Substitutions in a nanobody designed against CutA

The target is the divalent-cation tolerance protein CutA from an unclassified Streptomyces.

Target sequence: MADVRLCAVTITAPEEAWLADFVRSLVADRLCAGAHITSPIRSIYRWQSEIYDRPEAHVTLHTRAEHVPAIIARANDQHPYEVPCVVATEITDAAPDYAAWIVEQTERP

Starting nanobody, numbered sequentially along the chain rather than by an antibody scheme: QVQLVESGGALVQPGGSLRLSCAASGFTISKAISRWYRQAPGKEREWVAGMKYLDGRISYEDSVKGRFTISRDDARNTVYLQMNSLKPEDTAVYYCNVNDVDAYWGQGTQVTVSS

Predicted starting complex, target first:
Amino acid sequence: MADVRLCAVTITAPEEAWLADFVRSLVADRLCAGAHITSPIRSIYRWQSEIYDRPEAHVTLHTRAEHVPAIIARANDQHPYEVPCVVATEITDAAPDYAAWIVEQTERP
Amino acid sequence: QVQLVESGGALVQPGGSLRLSCAASGFTISKAISRWYRQAPGKEREWVAGMKYLDGRISYEDSVKGRFTISRDDARNTVYLQMNSLKPEDTAVYYCNVNDVDAYWGQGTQVTVSS
Repeated sequence: MADVRLCAVTITAPEEAWLADFVRSLVADRLCAGAHITSPIRSIYRWQSEIYDRPEAHVTLHTRAEHVPAIIARANDQHPYEVPCVVATEITDAAPDYAAWIVEQTERP
Repeated sequence: QVQLVESGGALVQPGGSLRLSCAASGFTISKAISRWYRQAPGKEREWVAGMKYLDGRISYEDSVKGRFTISRDDARNTVYLQMNSLKPEDTAVYYCNVNDVDAYWGQGTQVTVSS
């Protein structure tokens, strides 16, 4: 427990409903402890020579670093986009009880 | 107008095979992610198989690996799902999904595996 590295993972998607279902499945499988969805967001990006400016949904989830590869793999399989936004950043500090809760909720059998 | 029409669903015995088709119109299937989903009565819709278009990566849900094959015929603008060694738990409505920037769904085709 003392050396468990924690990550925040950012995912965006075109529809909040899909994103909610996706992260709900991650919580159910103990691949993340919790997820915070923000919607709508304004997403501006270039894709195949076109610039898009459209509403999307955003989530930040908290998990242990060892689960990040599985989250990325599941997103690559199921995400609506060809090149999905799935980005992890290391959590350097957290409130101690919250960090312990993340570790506990992501313990897999 | 974009339309996806699934076909090929049928009643088959366990161990049998089916090929599902998803014909697209108003849309070029080779420029989109192609996926198959299924939904059994009273259950959530689940992902079954997918094919990315940039690198051609194909992936399958674990319970169908080795039995199901997704493929695409660009000349016919059609996505296929070849289903072999069918089991009763494969019984579901199967949906074609294609994603570019927008998501498109077909109406579904019923597959029933029963003795």

All structures and outcomes described here are computed predictions, and none has been tested in the laboratory.

The first mutant, N99M, is a poorer predicted binder than the parent sequence, meaning the best design so far. The binder's N99, in CDR3, rests against target P80. With methionine there, the complex has no reliably predicted arrangement, so the new contacts cannot be read. One possibility is that the longer side chain needs more room than this spot offers. The substitution is dropped.

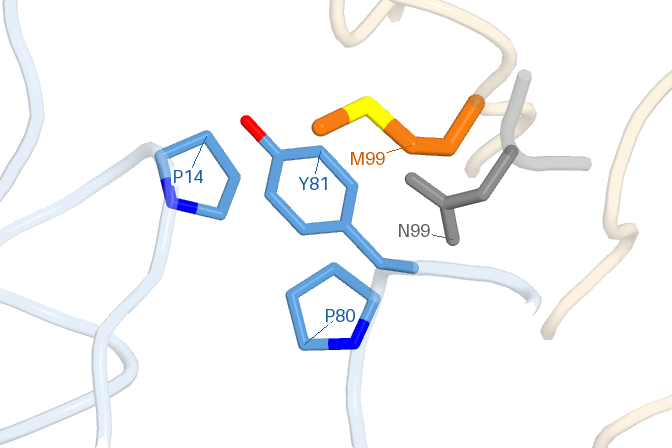
N99M near target P14, P80 and Y81, with the old side chain in gray, the new one in orange and the target's residues in blue. Dashes in these pictures mark polar contacts in a single prediction; the text counts only contacts that most of the models share.

D102K leaves computed binding about where it was. In the parent sequence, D102 of CDR3 forms a salt bridge with target R54. Lysine reverses the charge and finds no stable partner, and the binder's V101 also loses its packing against that arginine. Since this costs so little, the salt bridge seems not to be essential. With nothing gained, D102 stays.

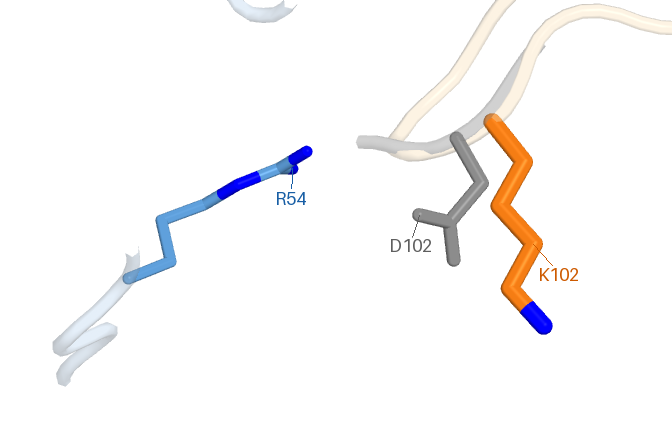
D102K beside target R54.

At the same position, D102W gives a predicted loss. The salt bridge to target R54 is no longer possible, and the placement of the whole binder becomes uncertain. Lysine gave up that bridge without a penalty, so the bulk of the indole ring is a likelier cause than the missing charge. This mutant is also set aside.

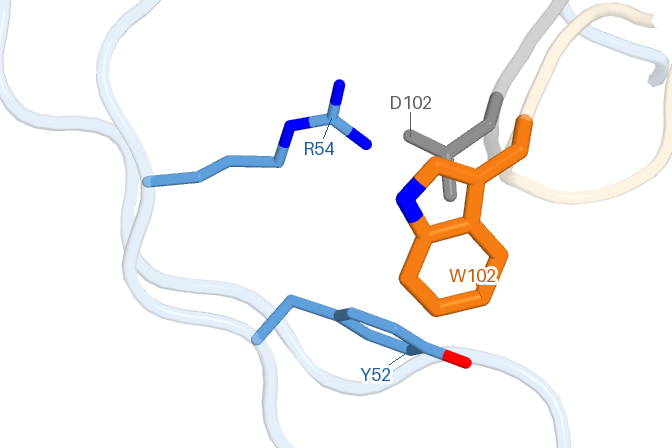
D102W with target Y52 and R54.

The double mutant Y53R+V101P is expected to reduce affinity. The binder's Y53, in CDR2, hydrogen-bonds to target Q48 and lies against target E82, to which its backbone also bonds. The binder's V101 sits against target Y52 and R54 and makes a backbone hydrogen bond to the latter. The mutant yields no trustworthy model of the complex. Arginine replaces an aromatic ring with a flexible, charged chain, and proline constrains the backbone, but this mutant alone cannot tell us which matters. Neither is kept.

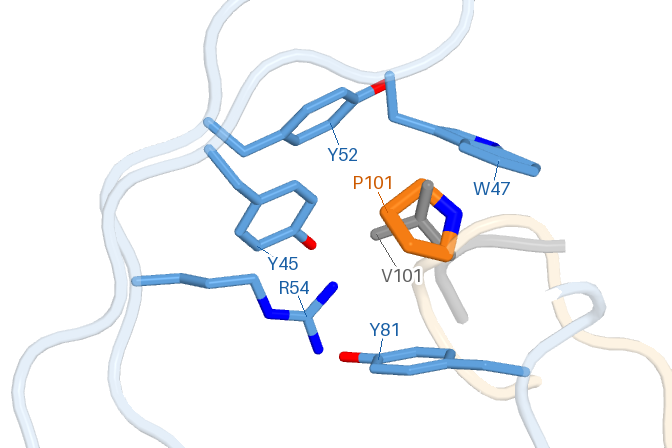
The V101P substitution among target Y45, W47, Y52, R54 and Y81.

With I33V, computed binding goes up. The binder's I33, in CDR1, contacts target Y81 and E82. Valine is one carbon smaller, yet it keeps those contacts and reaches target P80 as well. Elsewhere, binder R35 gains a hydrogen bond to the backbone of target Q78. In the framework, Y37 now hydrogen-bonds to target W18, and E44 forms a salt bridge with target R24. These distant changes suggest that the smaller side chain lets the whole nanobody settle differently. I33V enters the parent sequence.

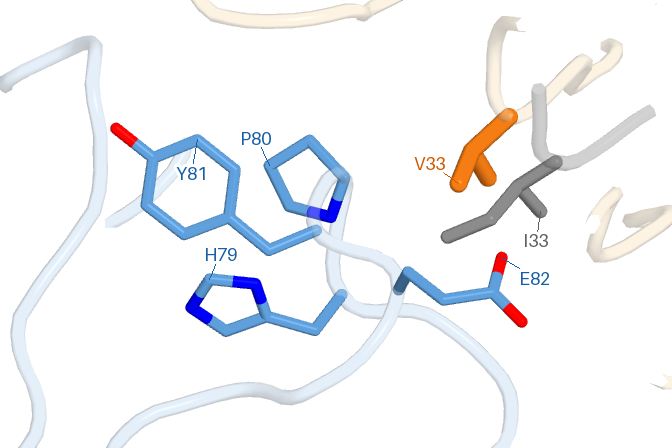
I33V next to target H79, P80, Y81 and E82.

A103S is expected to enhance affinity. The binder's A103, in CDR3, touches target P14 and E15, whereas serine touches only E15. A small hydroxyl group is a reasonable neighbor for a glutamate, but no new hydrogen bond appears, and the contacts do not explain the gain. The parent sequence now carries I33V+A103S.

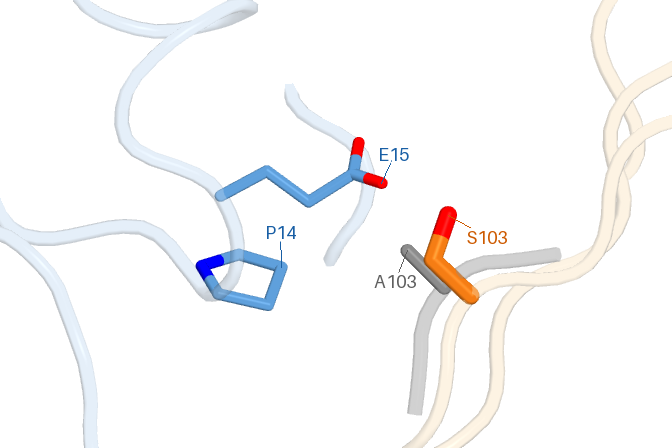
A103S alongside target P14 and E15.

Changing this serine again, S103L, makes a poorer predicted binder. Leucine extends the contact from target E15 to P14 and P80. At the same time, binder V33 loses its packing against target Y81, and binder K52 loses its hydrogen bond to that residue's backbone. The larger side chain may be gaining local contact by pushing the binder off a more valuable surface. Serine is retained.

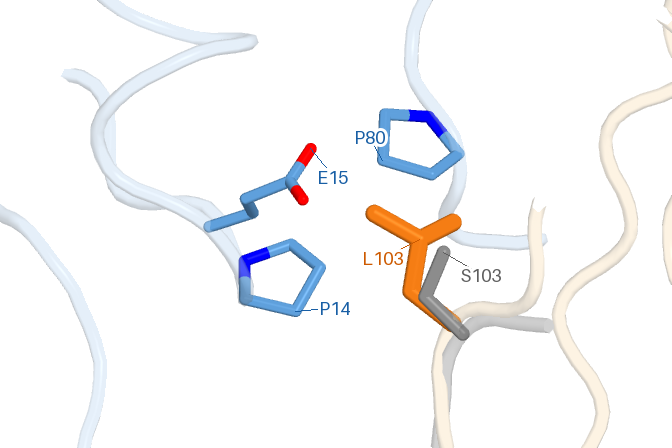
S103L with target P14, E15 and P80.

Computed binding goes down with V101Y. Like valine, tyrosine lies against target Y52 and keeps the backbone hydrogen bond to target R54, but it no longer packs against that arginine. Binder Y53 gains a hydrogen bond to target W47, which does not make up the difference. A compact side chain may fit this site better than a large ring. The lost packing is unlikely to be the whole explanation, because D102K lost it too without harm. V101 remains.

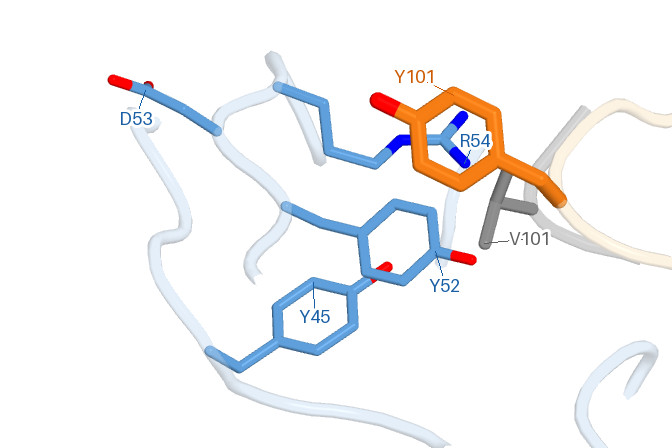
V101Y near target Y45, Y52, D53 and R54.

R35Y produces a large predicted loss. In the current parent sequence, R35 of CDR1 hydrogen-bonds to the backbone of target Q78 and leans on target P80. Tyrosine instead bonds to the backbone of target D77 and H79 and presses against D77, Q78 and H79, leaving P80 behind. Binder V33 comes away from target P80 and Y81, and binder K52 loses its bond to the backbone of target E82. The rigid ring appears to prop the binder away from the P80 to E82 loop. As with S103L, a residue can be rich in contacts while the interface around it suffers. The substitution is rejected.

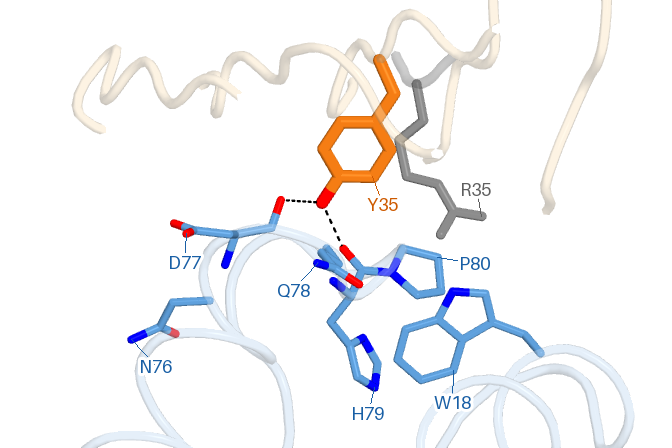
R35Y with target W18 and the stretch from N76 to P80.

For K52R+D102Y, the outcome is a predicted loss. The binder's K52, in CDR2, hydrogen-bonds to the backbone of target N76, Y81 and E82, a good use of a small amino group that can donate in several directions. Arginine stays against E82 and adds a salt bridge to it, but of those backbone bonds it keeps only the one to E82. Binder Y102 trades the salt bridge with target R54 for packing against it, and binder V33 again parts from target P80 and Y81. Either substitution could be responsible, and both are discarded.

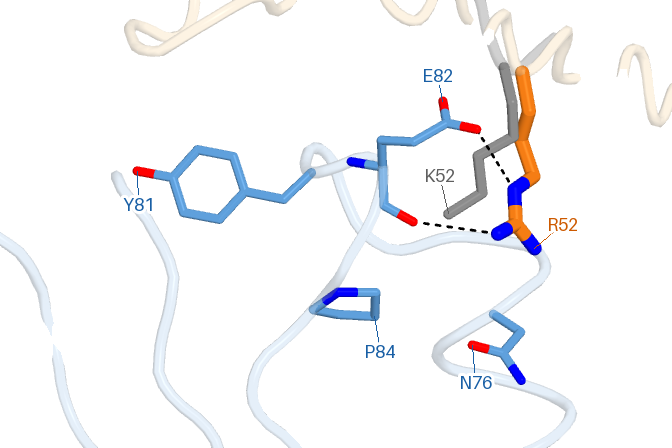
The K52R substitution among target N76, Y81, E82 and P84.

V101P, now on its own, has little effect on predicted affinity. Proline preserves the packing against target Y52 and R54. The backbone hydrogen bond to that arginine disappears, as one would expect for a residue with no amide hydrogen, while binder Y53 gains a hydrogen bond to target W47. The backbone bond therefore looks dispensable. This also points to Y53R, or to the combination, as the trouble in Y53R+V101P, although the parent sequence has changed since then. Valine stays.

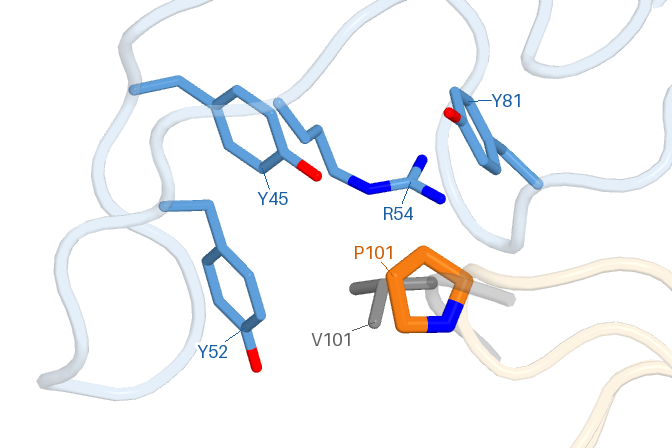
V101P with target Y45, Y52, R54 and Y81.

Y53F is neither a better nor a poorer predicted binder. In this parent sequence, binder Y53 meets target E82 through packing and a backbone hydrogen bond, and its hydroxyl has no steady partner on the target. Phenylalanine keeps those interactions and also touches target Q48. Nearby, binder S59 gains a hydrogen bond to target D77, and binder L54 loses contact with target W47. The hydroxyl appears to add little here, and the parent sequence is unchanged.

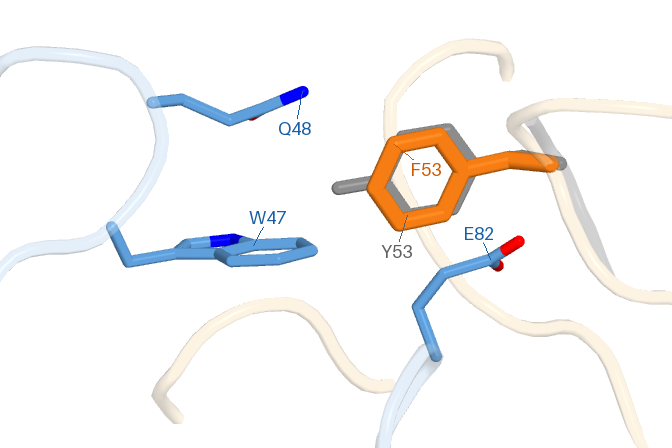
Y53F beside target W47, Q48 and E82.

Computed binding holds steady with D102E. Glutamate is one methylene longer than aspartate and forms the same salt bridge with target R54, whose long, flexible side chain can presumably adjust. So far this position tolerates charged residues of either sign, while both mutants with an aromatic ring here fare worse, though one of them also carries K52R. D102 is kept.

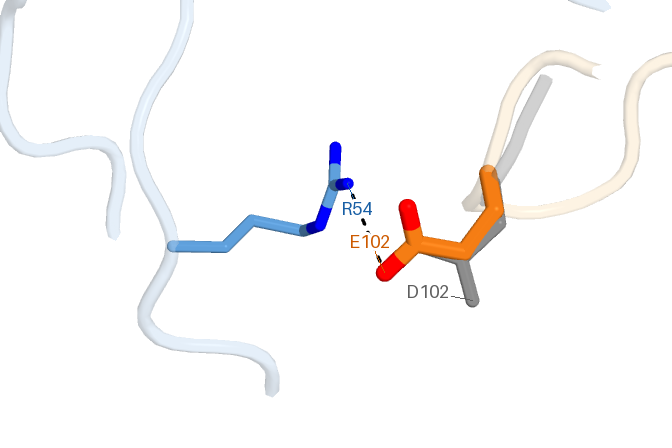
D102E and target R54.

L54I, in CDR2, brings no clear predicted change. Isoleucine, like leucine, nestles against target W47 and E82 and keeps the backbone hydrogen bond to E82. Farther away, the binder's framework residue W105 loses a hydrogen bond to target E15. Either aliphatic shape seems able to cover the target's tryptophan, and leucine stays in place.

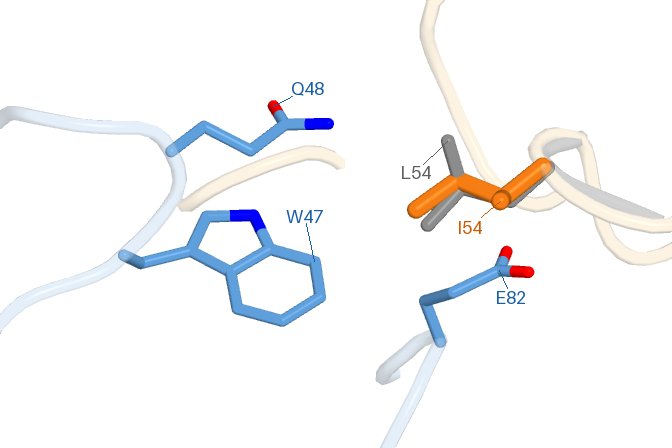
L54I with target W47, Q48 and E82.

The mutant R35L+N99T gives a large predicted gain. Binder L35 gives up arginine's hydrogen bond to the backbone of target Q78 but stays against target P80. Binder T99 keeps asparagine's contact with P80 and adds one with target Y81. Elsewhere, the binder's framework W47 gains a hydrogen bond to the backbone of target D77, binder Y53 bonds to the target's W47, and binder S103 touches target P14. Leucine and the methyl group of threonine plausibly give the target's proline and tyrosine rings a snug, less polar cover, without having to bury a charge. Neither substitution is tested alone, so the credit belongs to the pair, and both join the parent sequence.

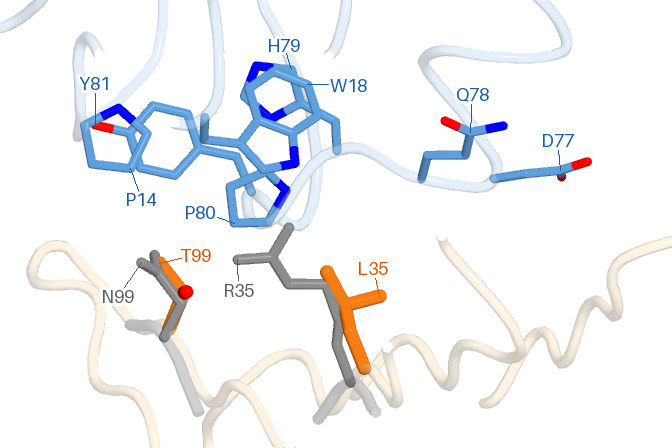
R35L+N99T near target P14, W18 and the stretch from D77 to Y81.

Shortening the new leucine, L35V, is expected to reduce affinity. Leucine reaches target P80, whereas valine makes no lasting contact with the target. Binder K52 also loses its hydrogen bond to the backbone of target E82, although binder S59 gains one to target D77. Position 35 seems to need enough length to reach the proline, without the rigid bulk of tyrosine. L35 is retained.

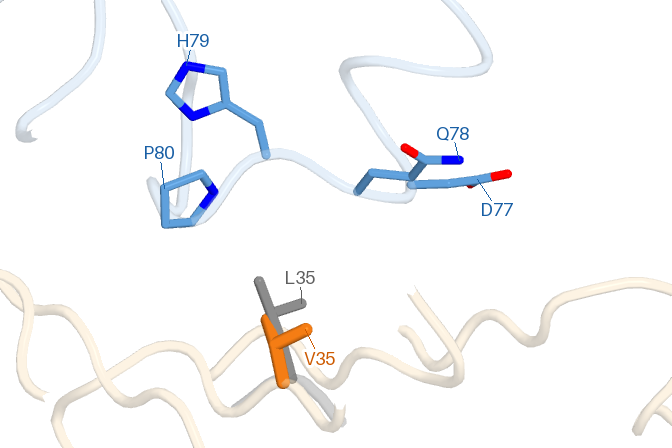
L35V with target D77, Q78, H79 and P80.

D100N leaves predicted affinity essentially unchanged. The binder's D100, in CDR3, only grazes target Y81, and asparagine brushes Y81 and Q48 just as lightly. With so little contact, the negative charge seems to matter little, and the substitution is not adopted.

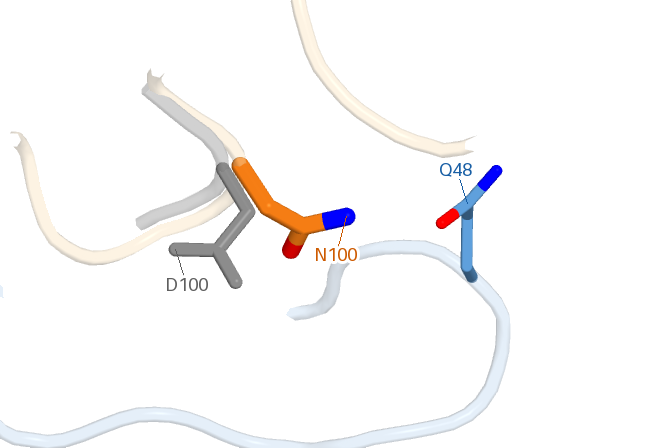
D100N near target Q48.

The best design overall carries I33V+R35L+N99T+A103S. It is a far better predicted binder than the starting nanobody, and its interface is modelled with confidence.

Its sequence is: QVQLVESGGALVQPGGSLRLSCAASGFTISKAVSLWYRQAPGKEREWVAGMKYLDGRISYEDSVKGRFTISRDDARNTVYLQMNSLKPEDTAVYYCNVTDVDSYWGQGTQVTVSS

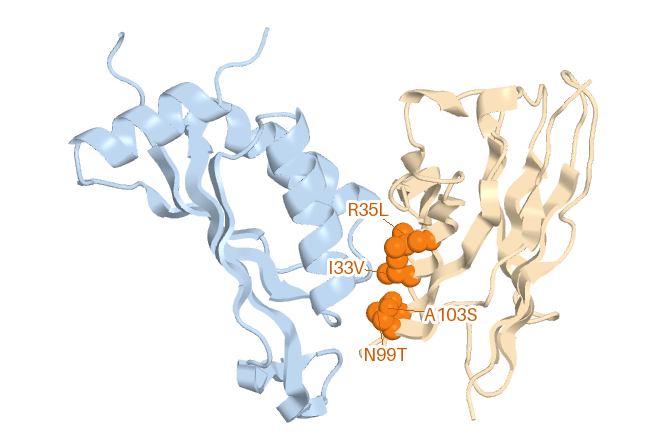
The whole final complex, with the target in pale blue, the binder in pale orange and the side chains that differ from the start as orange spheres.

Against this target, the predictions favor a close fit around the loop formed by P80, Y81 and E82. The binder covers it with modest side chains: valine at 33, and leucine at 35 together with threonine at 99. From CDR2, K52 hydrogen-bonds to the backbone of target N76, Y81 and E82, while an aromatic residue at binder position 53 and leucine or isoleucine at 54 lie against E82 and the surface around target W47 and Q48.

In CDR3, the predictions favor a compact residue at 101, valine or proline, against target Y52 and R54, and a small serine at 103 beside target P14 and E15. An acid at binder position 102 pairs with target R54 but appears optional. The modelled interface also includes binder W47 and R57 at target D77, binder Y37 at target W18, binder E44 at target R24 and binder W105 at target E15, although these binder positions are never varied.

The main thing to avoid, by these predictions, is ill-fitting bulk: tyrosine at binder position 35 above all, and also methionine at 99, tyrosine at 101, tryptophan at 102 and leucine at 103. Going too short, as with valine at 35, is disfavored as well. New contacts tend not to pay when they come at the cost of the binder's hold on target P80, Y81 and E82.